The target is an AMP-binding enzyme from Nocardia coubleae, possibly just one domain of it: MILRGGFNVYPTEVEAALMRHPRIAQVAVIGVPDEHYGEEIVAVVVPDGEVSEQEVIDFARSRVAKYKYPRRVEFVTELPLGPTHKVLKRELRQRFGSGE

The starting design is an 87-residue helical minibinder: SAQLEADVRELRALIRELQRNIARLEAQRRGRASEAQREAERRVAMQVGFLIDVAREVRAEGDSADIREVLRELRALRVQINRLMAQ

Predicted structure:
Amino acid sequence: MILRGGFNVYPTEVEAALMRHPRIAQVAVIGVPDEHYGEEIVAVVVPDGEVSEQEVIDFARSRVAKYKYPRRVEFVTELPLGPTHKVLKRELRQRFGSGE
Amino acid sequence: SAQLEADVRELRALIRELQRNIARLEAQRRGRASEAQREAERRVAMQVGFLIDVAREVRAEGDSADIREVLRELRALRVQINRLMAQ
């Protein structure tokens, strides 16, 4: 659960919406620290063809409430998986949310 | 359009109302609030601030459906704030 601007945002809802996009192969939605809102929503996307950050954002805006869409998109070639083949969101948060 | 203008007027009025009620809530909490109450008050204040930012964006775009969506969320916050003020 992500807490952006005081609103509860569930990654699975946003992920389900984004997976409807024909040029998104995989997605993981994470919350990262944000100075103004506590957390901000980042969609980490494995693309399937040509797709821009703004196109992903706009697609989400049309499908979820205005307080739930990601404001940032990070494109990767693959999502990190653990031994059980689950996405390692902790690694994504460290990579895209820390000062490192 | 007349509907868009009415929605924008309602949006502005509701934001002012919620800001006033948050200020009242902050003034009331000084001598009576538990830790849980203070957290709830901070959360709704943050939610109103966030929705004000969203409202500026959707108003600039002029989409009535988006404005009505923000109005629906602000009305829900009004209910929450009124409940907190009654405690």

The site centres on the target's stretch from L3 to N8, where G5 and G6 form a loop with exposed backbone beside the ring of F7. Nearby loops contribute Y37, Y67 and Y69, and R61, K66 and R71 make one side of the site positively charged. The binder lays helix 2 across this surface: R43, M46 and Q47 meet the glycine loop, F50, L51 and D53 the aromatic rings, and E57 and E61 the arginines. Helix 3 adds D66, E69 and E73 against the target's A65, K66 and Y67. Every structure and outcome here comes from computation, and none has been measured at the bench.

The starting design is our first lead. Q47Y, F50M and L51V together likely make it a far looser binder, and no reliable pose emerges. In the lead, Q47 hydrogen-bonds to the backbone of the target's G6, F50 sits among R4, G5, F7, Y37 and Y67, and L51 touches F7. The variant disturbs both the backbone recognition and the aromatic packing, so it cannot tell us which matters more.

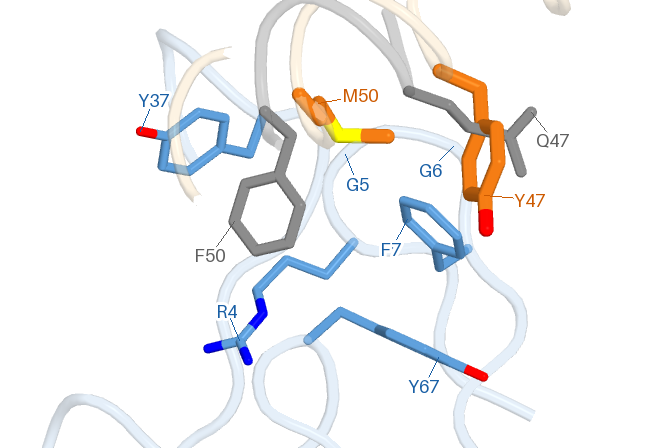
F50M and Q47Y, laid onto the earlier pose by the target's R4, G5, G6, F7, Y37 and Y67, with old side chains gray, new ones orange and target residues blue. Each close-up shows one of several predicted models, with close polar atoms joined by dashes; the description keeps to bonds found in a majority of the models.

The F50Q and E69Y variant should bind the target much less tightly than the current lead. Its placement is too uncertain to read contacts from. Glutamine puts a polar amide where a phenyl ring lay among the target's aromatics, a plausible cost, though tyrosine also replaces a glutamate that touched the target's A65 and hydrogen-bonded to the K66 backbone.

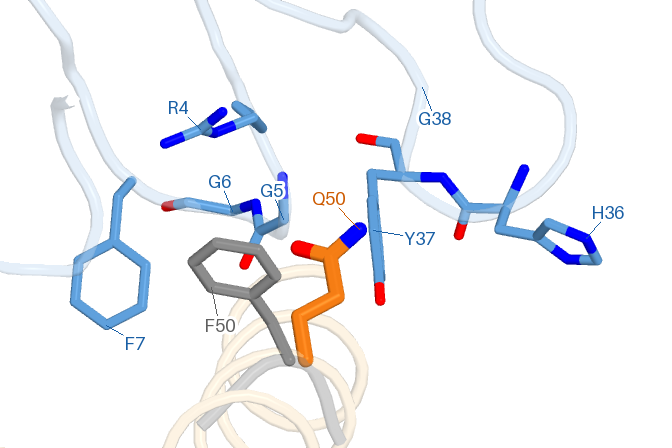
F50Q, laid onto the earlier pose near the target's R4, G5, F7 and Y37.

In this binder, E73L is predicted to boost binding. Both side chains pack from helix 3 against the target's Y67, so the partner stays the same while the chemistry changes. Leucine presumably offers the ring a better nonpolar surface, without a charge to keep solvated. The lead now carries L73.

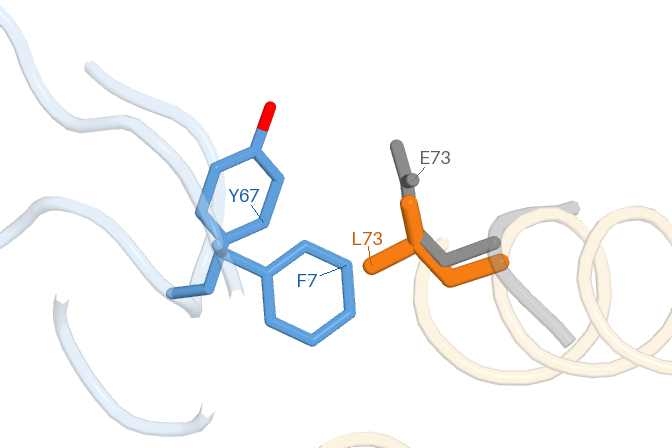
E73L beside the target's F7 and Y67.

R43K, D53L and L73M likely make the binder looser than the current lead. R43 hydrogen-bonded to the target's G6 backbone and to N8, whereas the shorter lysine only grazes G6. L53 rests against Y37 but cannot hydrogen-bond to it as aspartate did. M73 reaches F7 as well as Y67, while the binder's E69 loses touch with A65. I suspect the lost hydrogen bonds outweigh the extra packing.

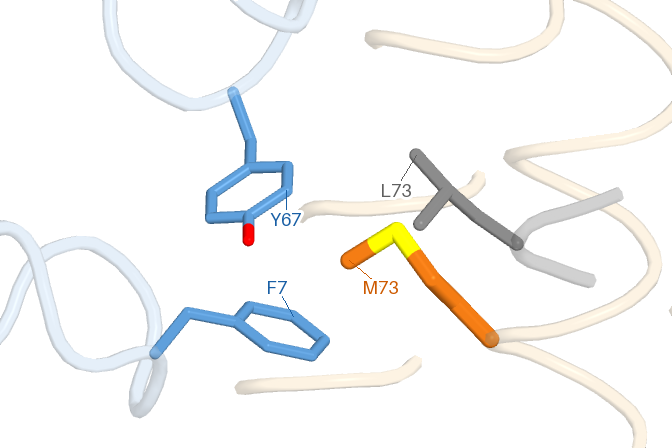
L73M with the target's F7 and Y67.

The L51F variant should bind far less tightly than the current lead. Leucine packed against the target's F7, and with phenylalanine there the binder has no dependable pose. Pairing one ring with another sounds attractive, but the space beside F7 probably cannot take a larger, rigid side chain.

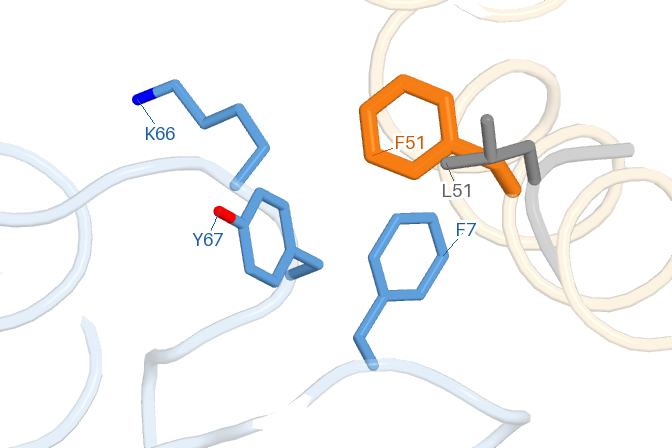
L51F near the target's F7, K66 and Y67.

Together, E69Y and L73G sharply reduce predicted binding. The model cannot settle on a complex. Glycine removes the side chain that covered the target's Y67 and tends to destabilize a helix, while tyrosine adds bulk where E69 met A65. Either could be responsible.

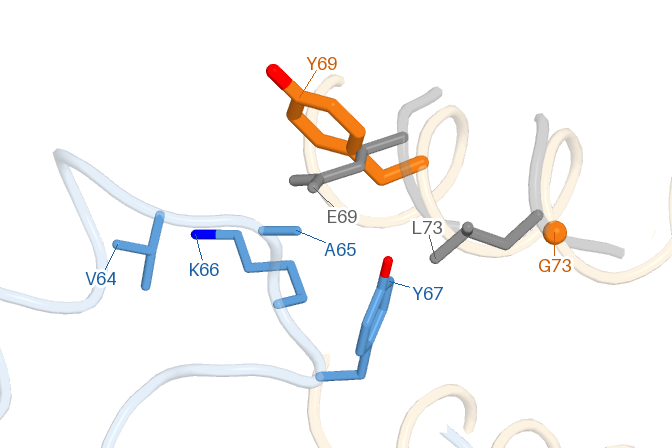
E69Y and L73G by the target's V64, A65, K66 and Y67.

Q47S with F50L likely gives a looser binder than the current lead. S47 hydrogen-bonds to the backbone of the target's G5 instead of G6 and still touches F7. L50 keeps all of the phenylalanine's neighbours. Elsewhere the binder's V54 gains contact with K66 and E69 leaves A65. The pose tolerates these smaller side chains, but they probably fill the site less well.

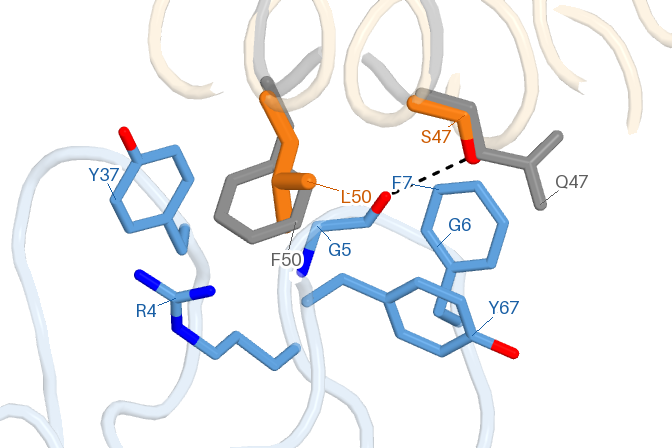
F50L and Q47S among the target's R4, G5, G6, F7, Y37 and Y67.

The R43E, Q47G and D66N variant should bind much more weakly than the current lead. No trustworthy pose is found. It removes the side chains that hydrogen-bonded to the target's G6 backbone and neutralizes the aspartate paired with K66. Glutamate is also a poor stand-in for arginine, since it cannot donate a hydrogen bond to a carbonyl.

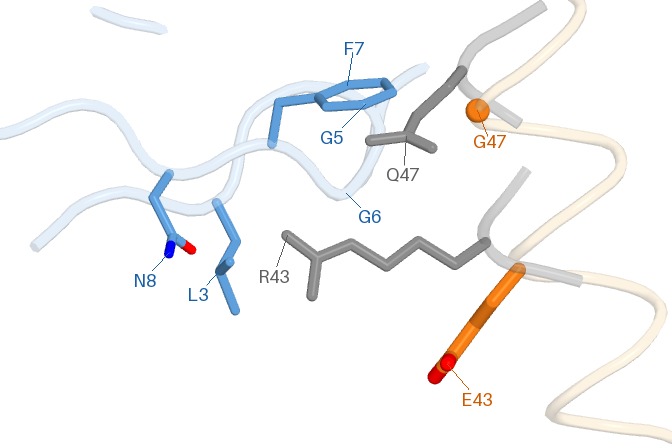
Q47G and R43E by the target's L3, G5, G6, F7 and N8.

On its own, Q47Y is predicted to cut binding severely. The binder again lacks a convincing placement, so this mutation would have been enough to sink the first variant. Glutamine lies against the target's G6 and F7 while hydrogen-bonding to the G6 backbone, and a tyrosine ring is probably too bulky for so close an approach.

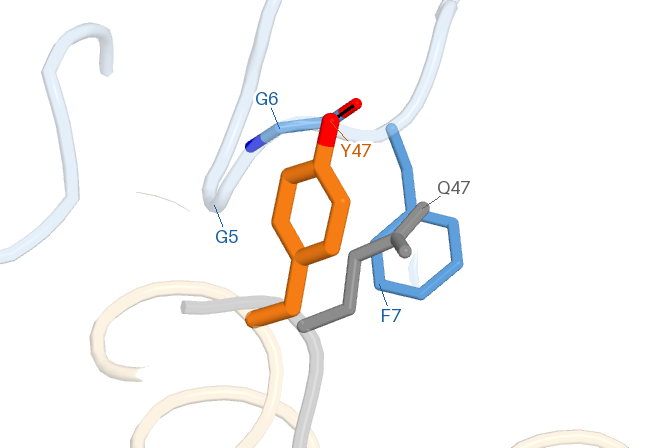
Q47Y against the target's G5, G6 and F7.

R43H, F50D and E69I likely leave the binder far looser than the current lead. There is no reliable complex to inspect. Histidine lacks arginine's reach toward the target's G6 and N8, and isoleucine changes the contact with A65. My main suspect is the aspartate, which would bury a charge where F50 lay among aromatic rings, but the variant doesn't isolate it.

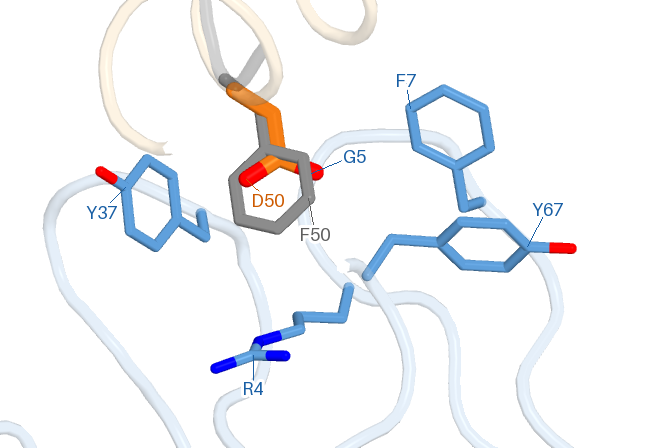
F50D, laid onto the earlier pose among the target's R4, G5, F7, Y37 and Y67.

The D66E and E69Q variant should bind about as well as the current lead. The binder's E66 keeps the salt bridge to the target's K66, and Q69 packs against that lysine instead of A65. This edge of helix 3 seems to accept conservative changes, and the lead stays as it is.

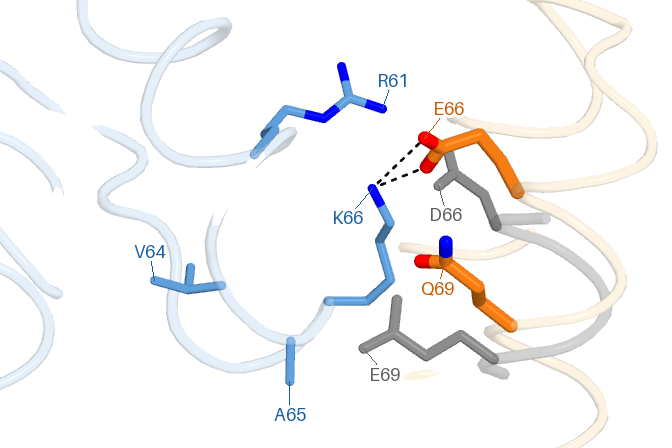
D66E and E69Q near the target's R61, V64, A65 and K66.

In combination, V54I, V70I and L73E improve predicted binding. V54 only brushed the target's K66, and the larger isoleucine packs against it. I70 makes no lasting target contact, and the restored E73 no longer holds Y67. The contacts shift from helix 3 toward helix 1: the binder's D66 and E69 let go, E10 meets A65, L14 meets Y67, and on helix 2 E61 gains a salt bridge to K66. That rearrangement may explain why giving up L73 is affordable. All three mutations go into the lead.

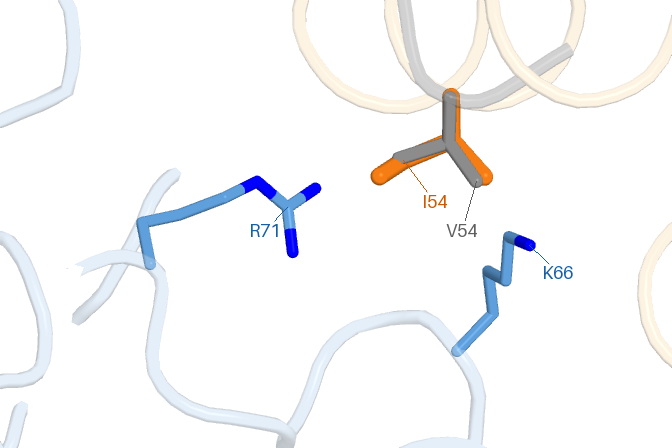
V54I beside the target's K66 and R71.

V8I, R24E and E61D likely make the binder neither tighter nor looser. Positions 8 and 24 on helix 1 have no steady contact with the target before or after. The shorter D61 keeps the salt bridge to K66 but loses R61, and the binder's R43 drops its hydrogen bond to N8. Those contacts appear dispensable here, and the lead is unchanged.

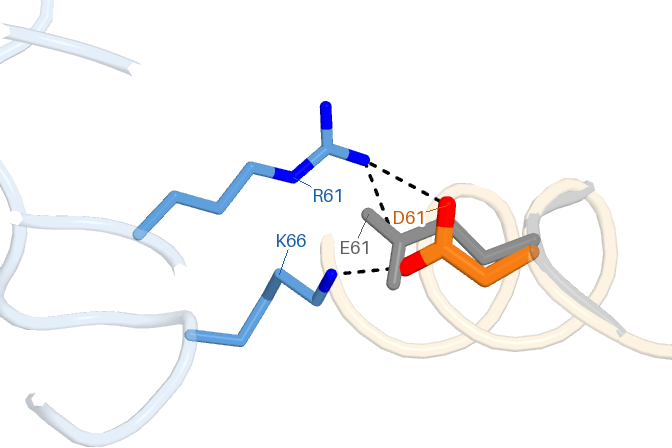
E61D with the target's R61 and K66, the old binder laid onto the new pose.

The M46I variant should bind as well as the current lead. Isoleucine packs on the target's G5 as methionine did, and the binder's E57 picks up contact with K66. Either nonpolar side chain seems able to cover the glycine, and the mutation is not kept at this point.

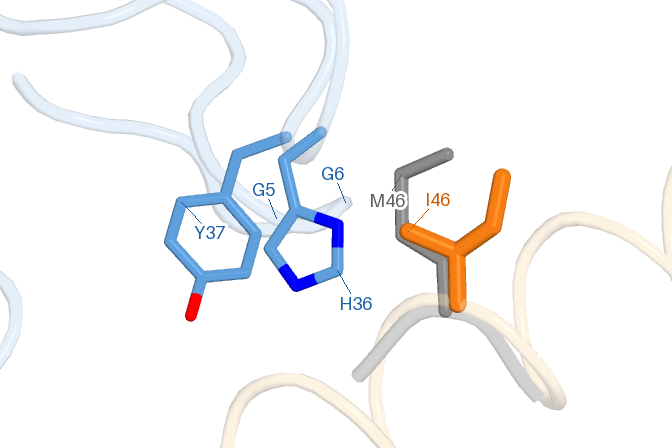
M46I near the target's G5, G6, H36 and Y37.

By itself, R24E does not alter predicted binding. Neither side chain engages the target, so reversing a charge away from the interface apparently matters little, even against a basic site. The lead keeps R24.

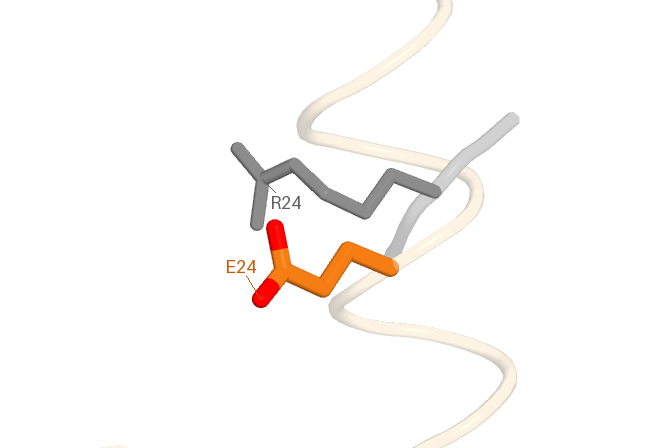
R24E, with no target residue close enough to be drawn.

F50W, L51F and D53T likely produce a much looser binder than the current lead. The pose becomes unreliable. Larger rings now crowd the positions facing the target's F7, and threonine replaces the aspartate that hydrogen-bonded to Y37. Since L51F was already very damaging alone in an earlier lead, we learn little about tryptophan or threonine.

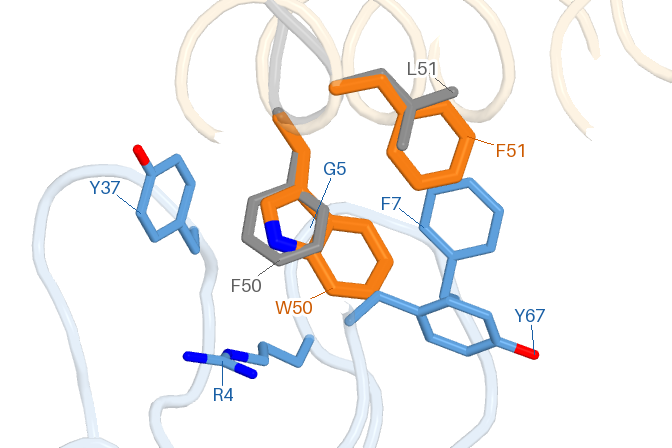
F50W and L51F, laid onto the earlier pose by the target's R4, G5, F7, Y37 and Y67.

The Q47M, V58L and E61Q variant should bind less tightly than the current lead. M47 still packs on the target's G6 and F7, and its backbone hydrogen-bonds to G5, but its side chain cannot replace glutamine's bond to G6. Q61 trades salt bridges with R61 and K66 for a hydrogen bond to R61, and L58 merely skims that arginine. Weaker polar pairing at both ends of the site is a reasonable explanation.

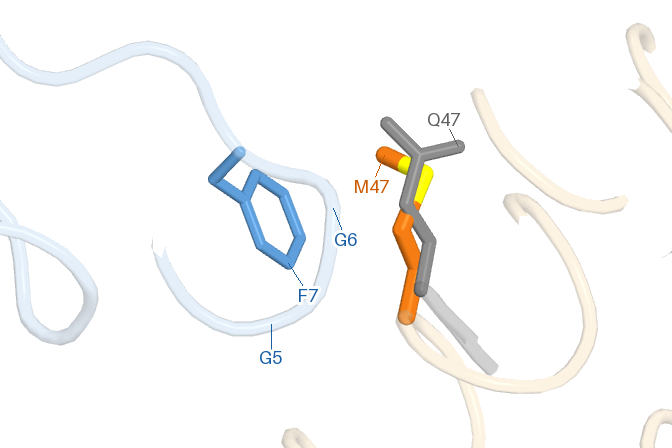
Q47M against the target's G5, G6 and F7.

Paired with E10D, M46I strengthens predicted binding. I46 again covers the target's G5. E10 packed on A65 and hydrogen-bonded to the K66 backbone, while the shorter aspartate hardly reaches A65. Because M46I alone was neutral in this same lead, the gain points to E10D or to the pairing, though the contacts don't explain it. Both are carried forward.

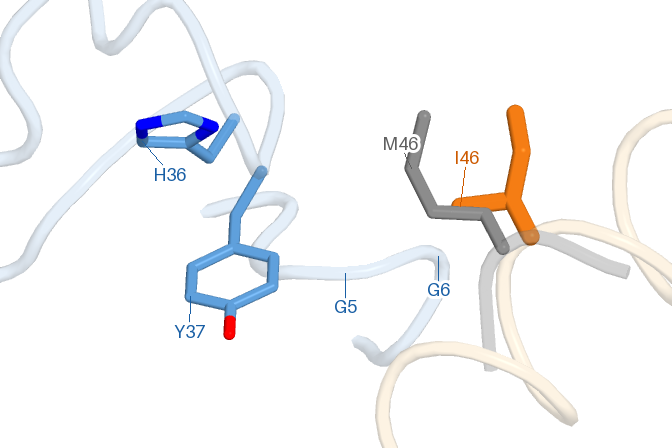
M46I by the target's G5, G6, H36 and Y37.

Q19R, G49P and E61D likely make the binder tighter than the current lead. D61 forms salt bridges to both the target's R61 and K66, as glutamate did. R19 and P49 make no steady contact, yet the binder's D7 now pairs with K66, E17 packs on F7, and I46 extends to Y37. Proline within helix 2 may bend it and reseat the binder, although that is conjecture with three changes at once. All three are kept.

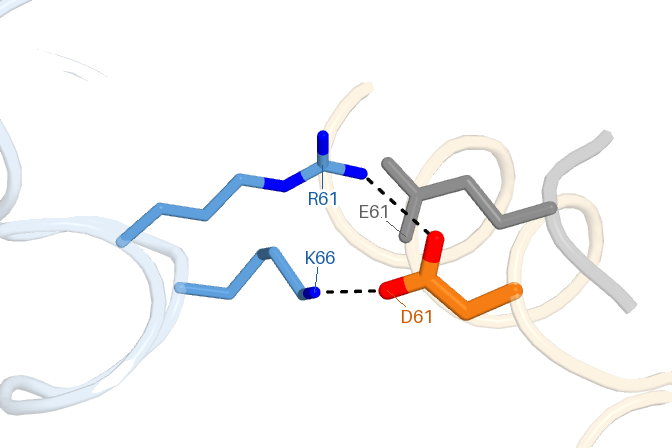
E61D with the target's R61 and K66.

That variant is the best design of the run, with a confidently modelled interface and far better predicted binding than the start. It carries E10D, Q19R, M46I, G49P, V54I, E61D and V70I, with position 73 back at glutamate: SAQLEADVRDLRALIRELRRNIARLEAQRRGRASEAQREAERRVAIQVPFLIDIAREVRADGDSADIREILRELRALRVQINRLMAQ

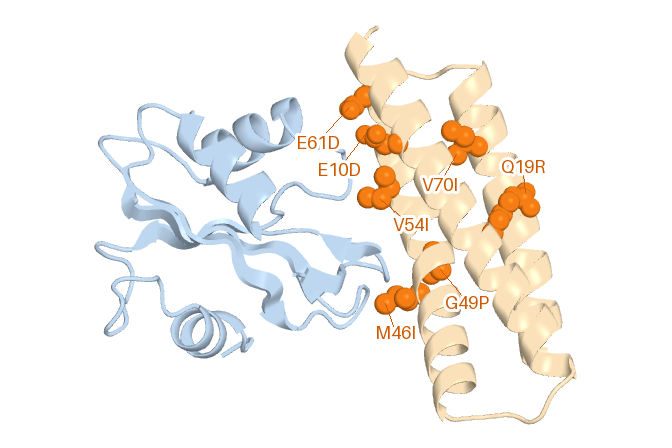
The whole final complex, target pale blue and binder pale orange, with side chains that differ from the start as orange spheres.

For this target, the predictions favor a helix that hydrogen-bonds to the glycine loop and fits closely against the aromatic rings next to it. That means long hydrogen-bond donors at binder positions 43 and 47, here arginine and glutamine, for the G6 backbone, and methionine or isoleucine at 46 over G5. Phenylalanine at 50 sits among F7, Y37 and Y67, with leucine at 51 against F7 and aspartate at 53 bonding to Y37. Every variant that changed 43, 47, 50, 51 or 53 fared worse, though usually with other mutations present.

On the basic side, the models favor isoleucine at 54 against K66 and Y67, and acidic residues around the target's positive charges: E57 for Y69 and R71, aspartate or glutamate at 61 for R61 and K66, and D7 for K66. Helix 1 completes the packing with L14 and E17, while the helix 3 contacts seem replaceable. The clearest things to avoid are tyrosine at 47 and phenylalanine at 51, each predicted to be very damaging alone. Polar or charged residues at 50, and losing the donors at 43 and 47, also look unfavorable, on less direct evidence.